The starting design is a 68-residue minibinder modelled against L-rhamnose mutarotase from Micromonosporaceae.

Target sequence: MQVIGLHTRLKPGLEAEYERIHAKLSPEHEQALRESGVHSWHIWRDGLDLFHTIVCDDWDGMEASMGRLELTERWHQIIHPLLDMAVSQRGPLPLVWRLPDPAAPTGTTDPT

Starting binder: QEPLRAEDLTPEDEAEKERAKRRLRELKAAVERNPGDDRLHQEFFRNAHRAYRRFPDIDSDFFFFLLF

A model of the two together, with the target as the first chain:
Amino acid sequence: MQVIGLHTRLKPGLEAEYERIHAKLSPEHEQALRESGVHSWHIWRDGLDLFHTIVCDDWDGMEASMGRLELTERWHQIIHPLLDMAVSQRGPLPLVWRLPDPAAPTGTTDPT
Amino acid sequence: QEPLRAEDLTPEDEAEKERAKRRLRELKAAVERNPGDDRLHQEFFRNAHRAYRRFPDIDSDFFFFLLF
């Protein structure tokens, strides 16, 4: 289980378009992410800057699994023109600090 | 193209895998020198998708691939 932080950035004037295309992803896309080991994905926007937090099983494995899919290639054609790619391809950020979990989860079976 | 399993690679397949990795490293370096060039980013993504389809275990350390 990994917690991933990303920083990406919009080209100027594309804030509303970015939010519009994320308002509802297709069920196919959502299922592909879950099947690739993503448990959650949050995106916050501050001006042009976008901050992502992802909980996943294995980031590299998820990228490989998603990277084989045609839907990901189609998505890149839609999303990449909205982004300032000089910023948006830096990859996972270094984790500086995490509040320790006093009750660590046990594999795939957690009390809820 | 069909995905190749790591244990099924011939010497020719290993050479193809190494050429794909070298191409991706070259494209990543070109992107880093010209980060505003959308054509280079598109070329990088096209090659990355092709490599992952062919070699699912290919090393991704030289590339942040998934944009969202």

Every structure and effect on binding described here comes from computation, with no experiment behind it.

The binder meets the target mainly through its second helix and its C-terminal tail. Along the helix, H41, Q42, F45 and H49 lie against a surface that includes target H76, H80 and M85, while D38 and R53 form salt bridges with target K11 and E73, respectively. The tail ends in a hydrophobic run from F64 to F68, which reaches among target residues such as W41, M62, W75 and I79 and makes several hydrogen bonds through its backbone. Each mutant is built from the best design so far, the incumbent, and compared with it.

## Mutant 1: F64V

If the binder takes on F64V, its engagement with the target will likely be preserved. This tail phenylalanine touches target L6, W59, Q89 and G91, whereas valine reaches only Q89. The ring's extra contacts seem to contribute little, and the starting design remains the incumbent.

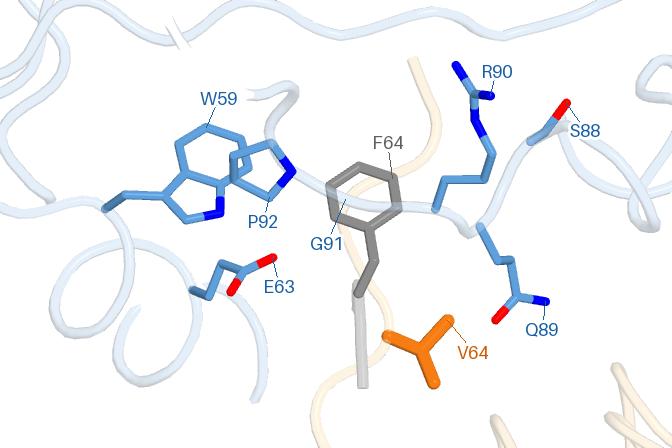
F64V near target W59, Q89 and G91, with the old side chain in gray, the new one in orange and target residues in blue. In every panel, a dashed line is a polar contact in that particular model; the text goes by what most predictions agree on, which may be fewer bonds.

## Mutant 2: H49E

In the H49E mutant, the predicted interaction is weakened. From the second helix, histidine hydrogen-bonds to target H76 and the backbone of G67, and rests against T72 and E73. The glutamate cannot be placed reliably, so repulsion from target E73 is only a possible explanation. Histidine stays.

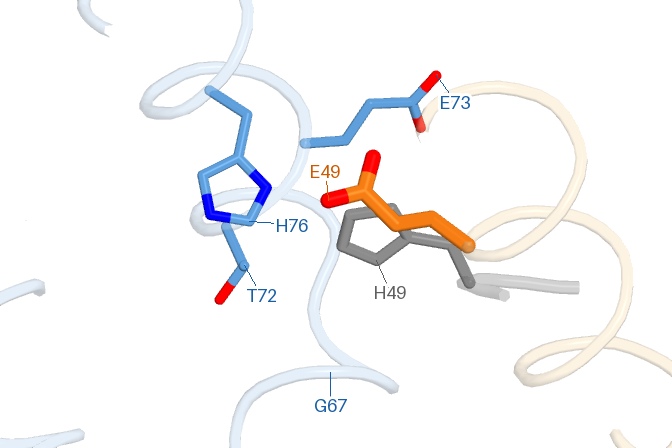
H49E with target G67, T72, E73 and H76.

## Mutant 3: Y52R

With Y52R, binding is expected to stay level with the incumbent. The tyrosine, on the second helix, contacts target A64, and arginine extends this to G67 and R68. It gains no salt bridge, however, and the wider footprint brings no evident benefit, so the mutation is set aside.

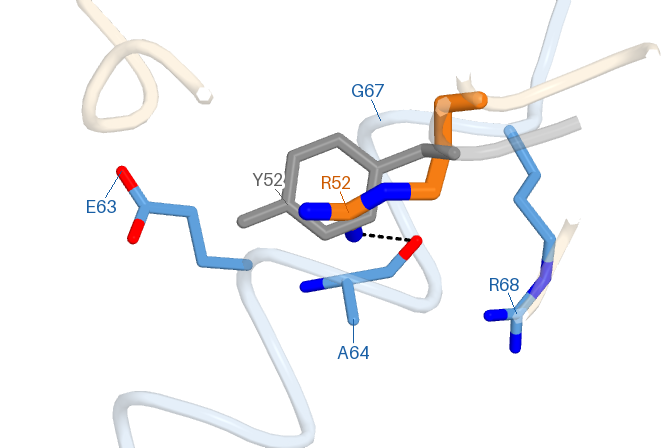
Y52R beside target A64, G67 and R68.

## Mutant 4: K28T

Following K28T, the target is predicted to be bound as well as before. This lysine on the first helix only grazes target Q89, and threonine makes no lasting contact, though binder Y52 now touches target G67. The position appears peripheral, and the incumbent is unchanged.

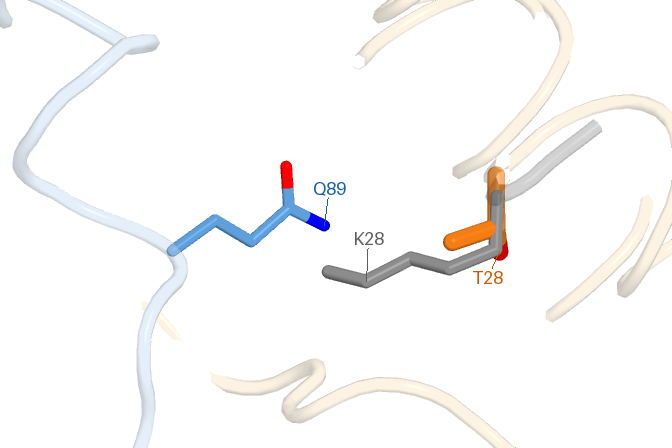
K28T with target Q89.

## Mutant 5: D61P

Put simply, D61P leaves the modelled binder sticking just as before. Neither aspartate nor proline at this loop position keeps in contact with the target. Proline restricts the backbone, but any stiffening brings no apparent advantage, and it is not adopted.

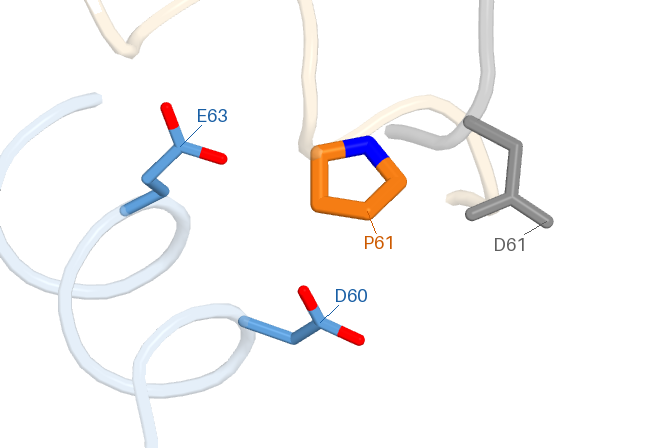
D61P near target D60 and E63, with the old binder laid onto the new pose.

## Mutant 6: F65R

F65R is likely a wash. In the tail, phenylalanine lies against target G67 and H76, with backbone hydrogen bonds to E63 and H76. Arginine instead forms a salt bridge with target E63 and touches Q89 and G91, while binder F64 takes over the contact with target H76. These exchanges may cancel out, and the incumbent stands.

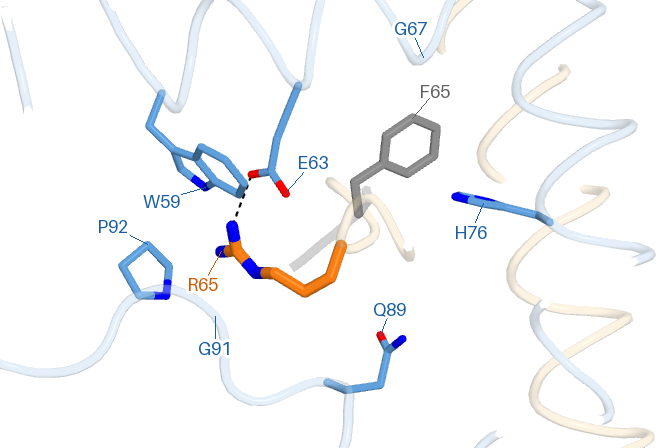
F65R among target E63, G67, H76, Q89 and G91.

## Mutant 7: F65V

If the binder takes on F65V, its hold on the target will likely be unchanged. Valine keeps the backbone hydrogen bond to target E63, loses the one to H76 and shifts toward Q89 and G91. Binder F64 again fills in against target H76, suggesting that this part of the tail can rearrange around quite different side chains. Phenylalanine is retained.

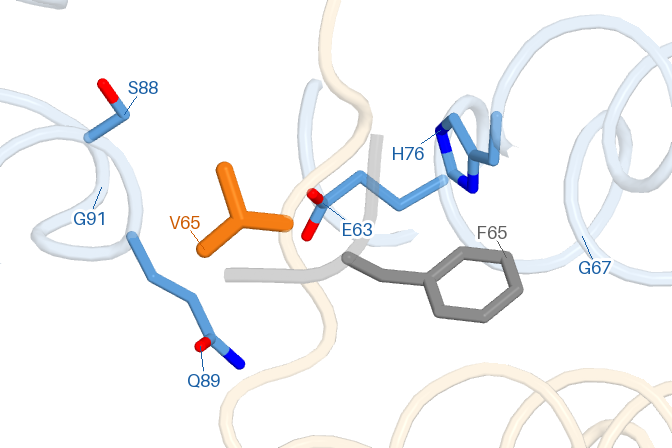
F65V with target E63, H76, Q89 and G91.

## Mutant 8: F68G

In the F68G mutant, the computed interaction is preserved. The terminal phenylalanine nestles among target H22, L25, H29, L33, W41, I43 and W75, with backbone hydrogen bonds to Y18 and H22. Glycine merely brushes this pocket, and binder L66 and L67 each lose a backbone hydrogen bond as well. The contacts do not explain why so much loss is tolerated. The mutation is not carried forward.

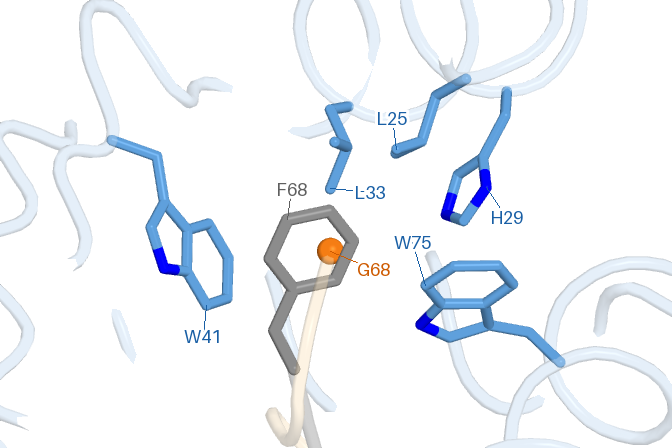
F68G near target L25, L33, W41 and W75, with the old binder laid onto the new pose.

## Mutant 9: H41Y

With H41Y, binding is expected to increase relative to the incumbent. Histidine at this position on the second helix touches only target M85. Tyrosine keeps that contact, reaches target H80 and hydrogen-bonds to Q89. The longer aromatic side chain, tipped with a hydroxyl, plausibly suits a patch that offers both packing and a polar partner. This mutant becomes the incumbent.

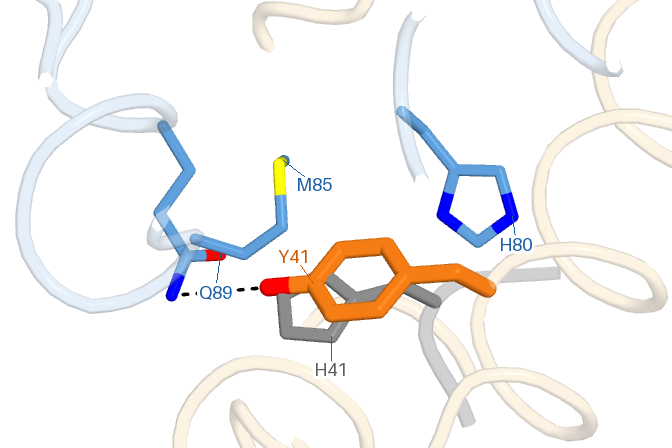
H41Y against target H80, M85 and Q89.

## Mutant 10: L67E

Following L67E, the target is predicted to be bound far more weakly. The tail leucine sits among target H76, I79, H80, L83 and M85. Glutamate keeps the backbone hydrogen bonds and adds a bond to target Q89, but stops packing against H76, I79 and M85. Binder Y41 also loses its links to target H80 and Q89. Placing a charge in this largely hydrophobic site is probably costly, and leucine stays.

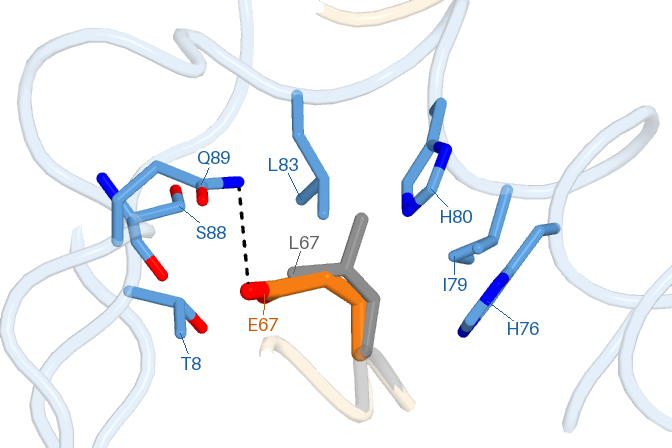
L67E among target H76, I79, H80, L83 and Q89.

## Mutant 11: Y52M

Put simply, Y52M is predicted to make the binder stick more tightly. In the incumbent, tyrosine lies against target A64, G67 and R68, while methionine contacts only G67. Elsewhere, binder D38 gains target P81 and binder F65 gains target R90. A flexible side chain may let the helix settle better, though the local contacts alone do not explain the gain. The incumbent now carries H41Y/Y52M.

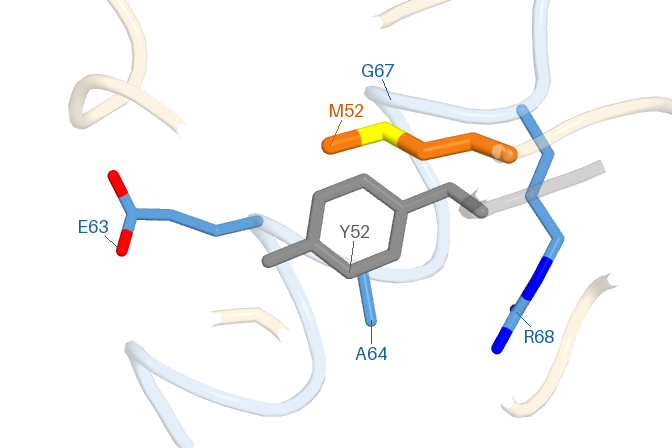
Y52M beside target A64, G67 and R68.

## Mutant 12: F68Q

F68Q is likely a setback. Glutamine holds the backbone hydrogen bonds to target Y18 and H22 and still touches W41, I43 and W75, but gives up packing against H22, L25 and L33. Some contacts along the binder's helix shift too. Since glycine was tolerated here in the starting design, lost packing is an incomplete explanation; putting a polar amide in a greasy pocket may be the greater cost. The mutation is dropped.

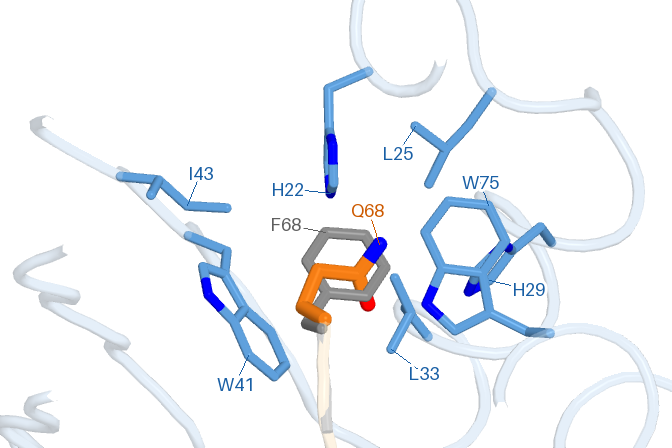
F68Q among target H22, L25, L33, W41, I43 and W75.

## Mutant 13: L66A

If the binder takes on L66A, its engagement will likely be severely impaired. This tail leucine contacts target W41, M62, E63 and M66, and its backbone hydrogen-bonds to E63. Alanine retains only the contact with target M62, and binder D38, Y41 and Q42 lose contacts as well. A methyl group seems too small to seat the tail in this pocket, so the incumbent stands.

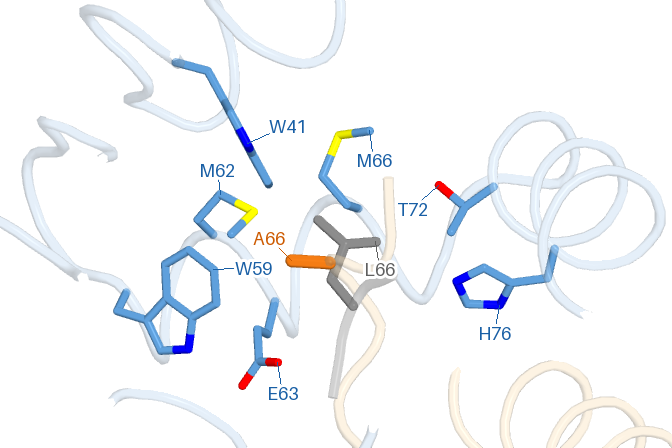
L66A with target W41, M62, E63 and M66.

## Mutant 14: L67Q

In the L67Q mutant, the predicted interaction is greatly weakened. Glutamine keeps most of leucine's neighbours and adds a hydrogen bond to the backbone of target S88, but loses I79. Because glutamine is neutral, charge alone cannot account for both results at this position. Both replacements are polar and both let go of target I79, which points to a need for hydrophobic packing. Leucine is kept.

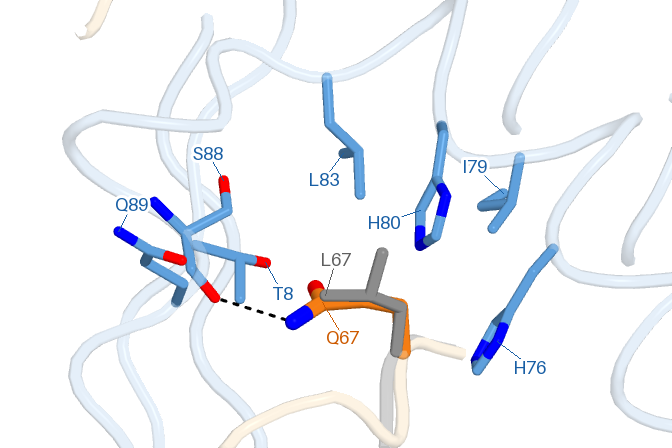
L67Q among target H76, I79, H80, L83 and S88.

## Mutant 15: L66M

With L66M, binding is expected to match the incumbent. Methionine preserves leucine's contacts and its backbone hydrogen bond, and also reaches target W59 and T72. A hydrophobic side chain of similar volume appears sufficient, with its greater flexibility perhaps offsetting the extra reach. The incumbent does not change.

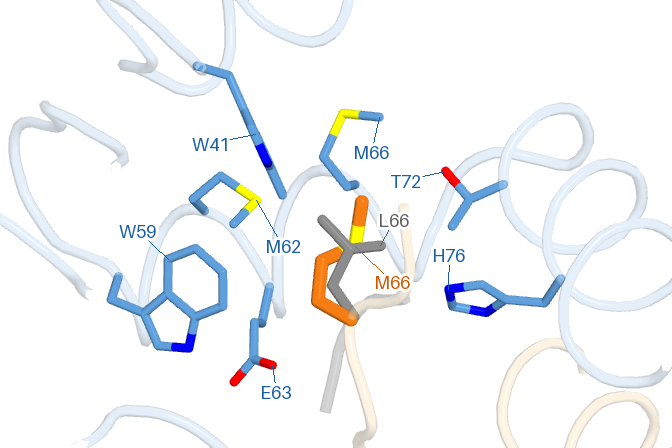
Binder L66M among target W41, W59, M62, M66 and T72.

## Mutant 16: R46D

Following R46D, the target is expected to be bound less well than by the incumbent. Arginine on the second helix only skims target E73 and Q77, but aspartate puts a negative charge close to E73. Binder Q42 also loses its hold on target Q77, while gaining a hydrogen bond to H80. Repulsion is the probable cause, a reminder that charge can matter even where contact is slight. Arginine stays.

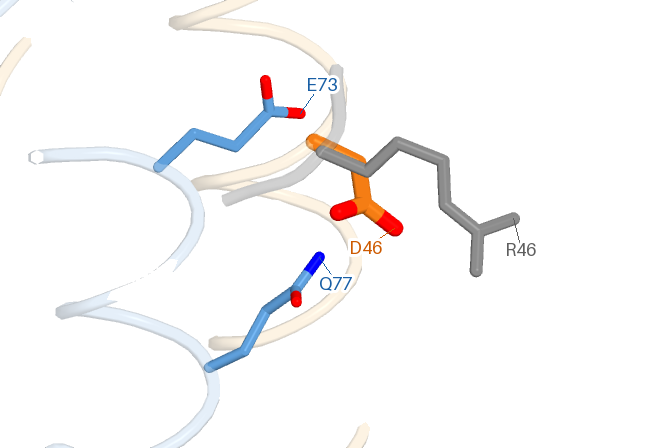
R46D near target E73 and Q77.

## Mutant 17: F45W

Put simply, F45W makes the modelled binder stick far less tightly. Phenylalanine on the second helix rests on target H76, H80 and M85, and tryptophan loses M85. Among other shifts, binder Q42 loses a backbone hydrogen bond with target Q77, and binder L66 parts from target W41. The larger ring may fit poorly enough to disturb both helix and tail. It is not adopted.

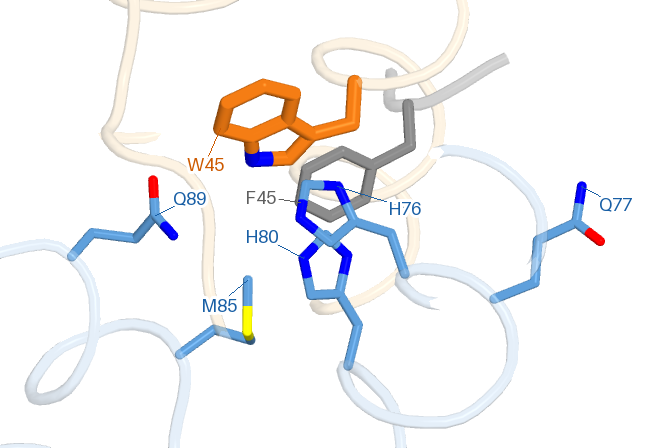
F45W with target H76, H80 and M85.

## Mutant 18: L66F

L66F is likely an improvement. Phenylalanine keeps leucine's contacts with target W41, M62, E63 and M66, along with the backbone hydrogen bond, and adds W59 and T72. Methionine reaches the same residues without a gain, so the advantage probably lies in how a larger, rigid ring fills a pocket lined with tryptophans and methionines. The gain comes despite binder D61 now lying near the like-charged target D60. The incumbent becomes H41Y/Y52M/L66F.

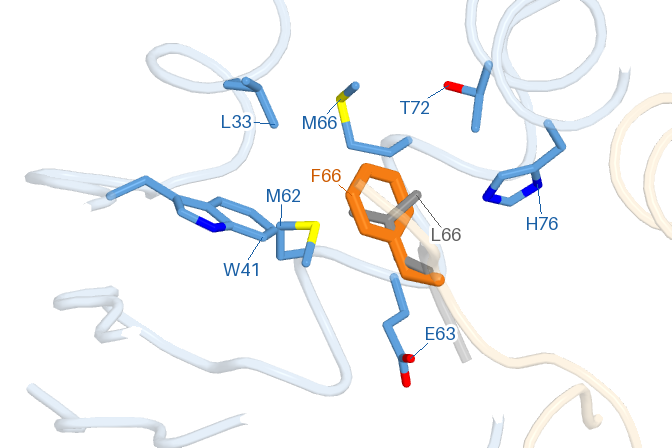
L66F among target W41, M62, E63, M66 and T72.

## Mutant 19: Y41H

If the binder takes on Y41H, restoring the original residue, its engagement will likely be sharply reduced. Histidine still touches target M85 and here even hydrogen-bonds to Q89, but lacks tyrosine's packing against H80 and Q89. Binder D38 and Q42 also lose contacts, although F45 and F63 gain some. This suggests that tyrosine's value lies in its reach and packing more than in simply making a hydrogen bond. Tyrosine is retained.

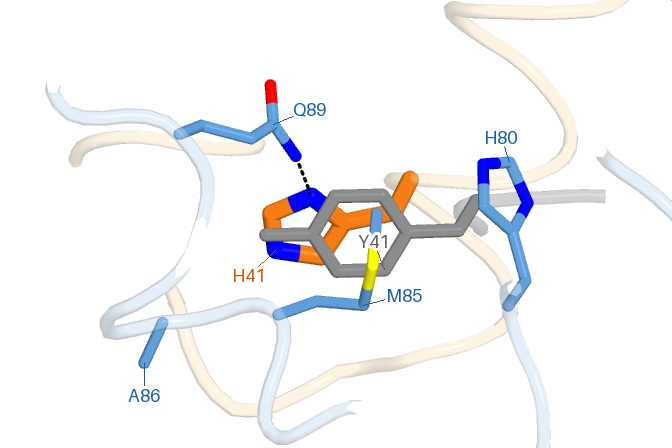
Y41H with target H80, M85 and Q89.

## What this target wants

The best design overall is H41Y/Y52M/L66F, which has a confidently modelled interface and is predicted to bind far better than the start.

Final binder: QEPLRAEDLTPEDEAEKERAKRRLRELKAAVERNPGDDRLYQEFFRNAHRAMRRFPDIDSDFFFFFLF

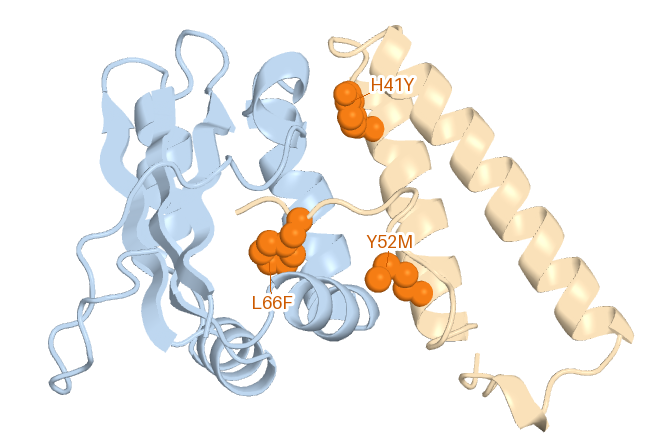
The final complex, with the target in pale blue, the binder in pale orange and the side chains that differ from the start as orange spheres.

The predictions favor a binder anchored by tail positions 66 and 67 and helix positions 41 and 45. Position 66 needs hydrophobic bulk for the pocket around target W41, W59 and M62: phenylalanine does best, leucine and methionine serve, and alanine falls far short. Position 67 favors leucine against target I79, L83 and M85, where polar replacements fare badly even when they add hydrogen bonds.

On the helix, the predictions favor tyrosine at 41 to span target H80, M85 and Q89, and phenylalanine over the bulkier tryptophan at 45. Methionine is the best of the residues tried at 52, and histidine is worth keeping at 49. Acidic side chains at 46 and 49, both near target E73, are best avoided.

Binder positions 28, 61, 64 and 65 tolerate the substitutions tried, while 68 accepts glycine in one background but disfavors glutamine in another. Across the interface, predicted binding seems to depend more on matching each site's shape and polarity than on touching as many target residues as possible.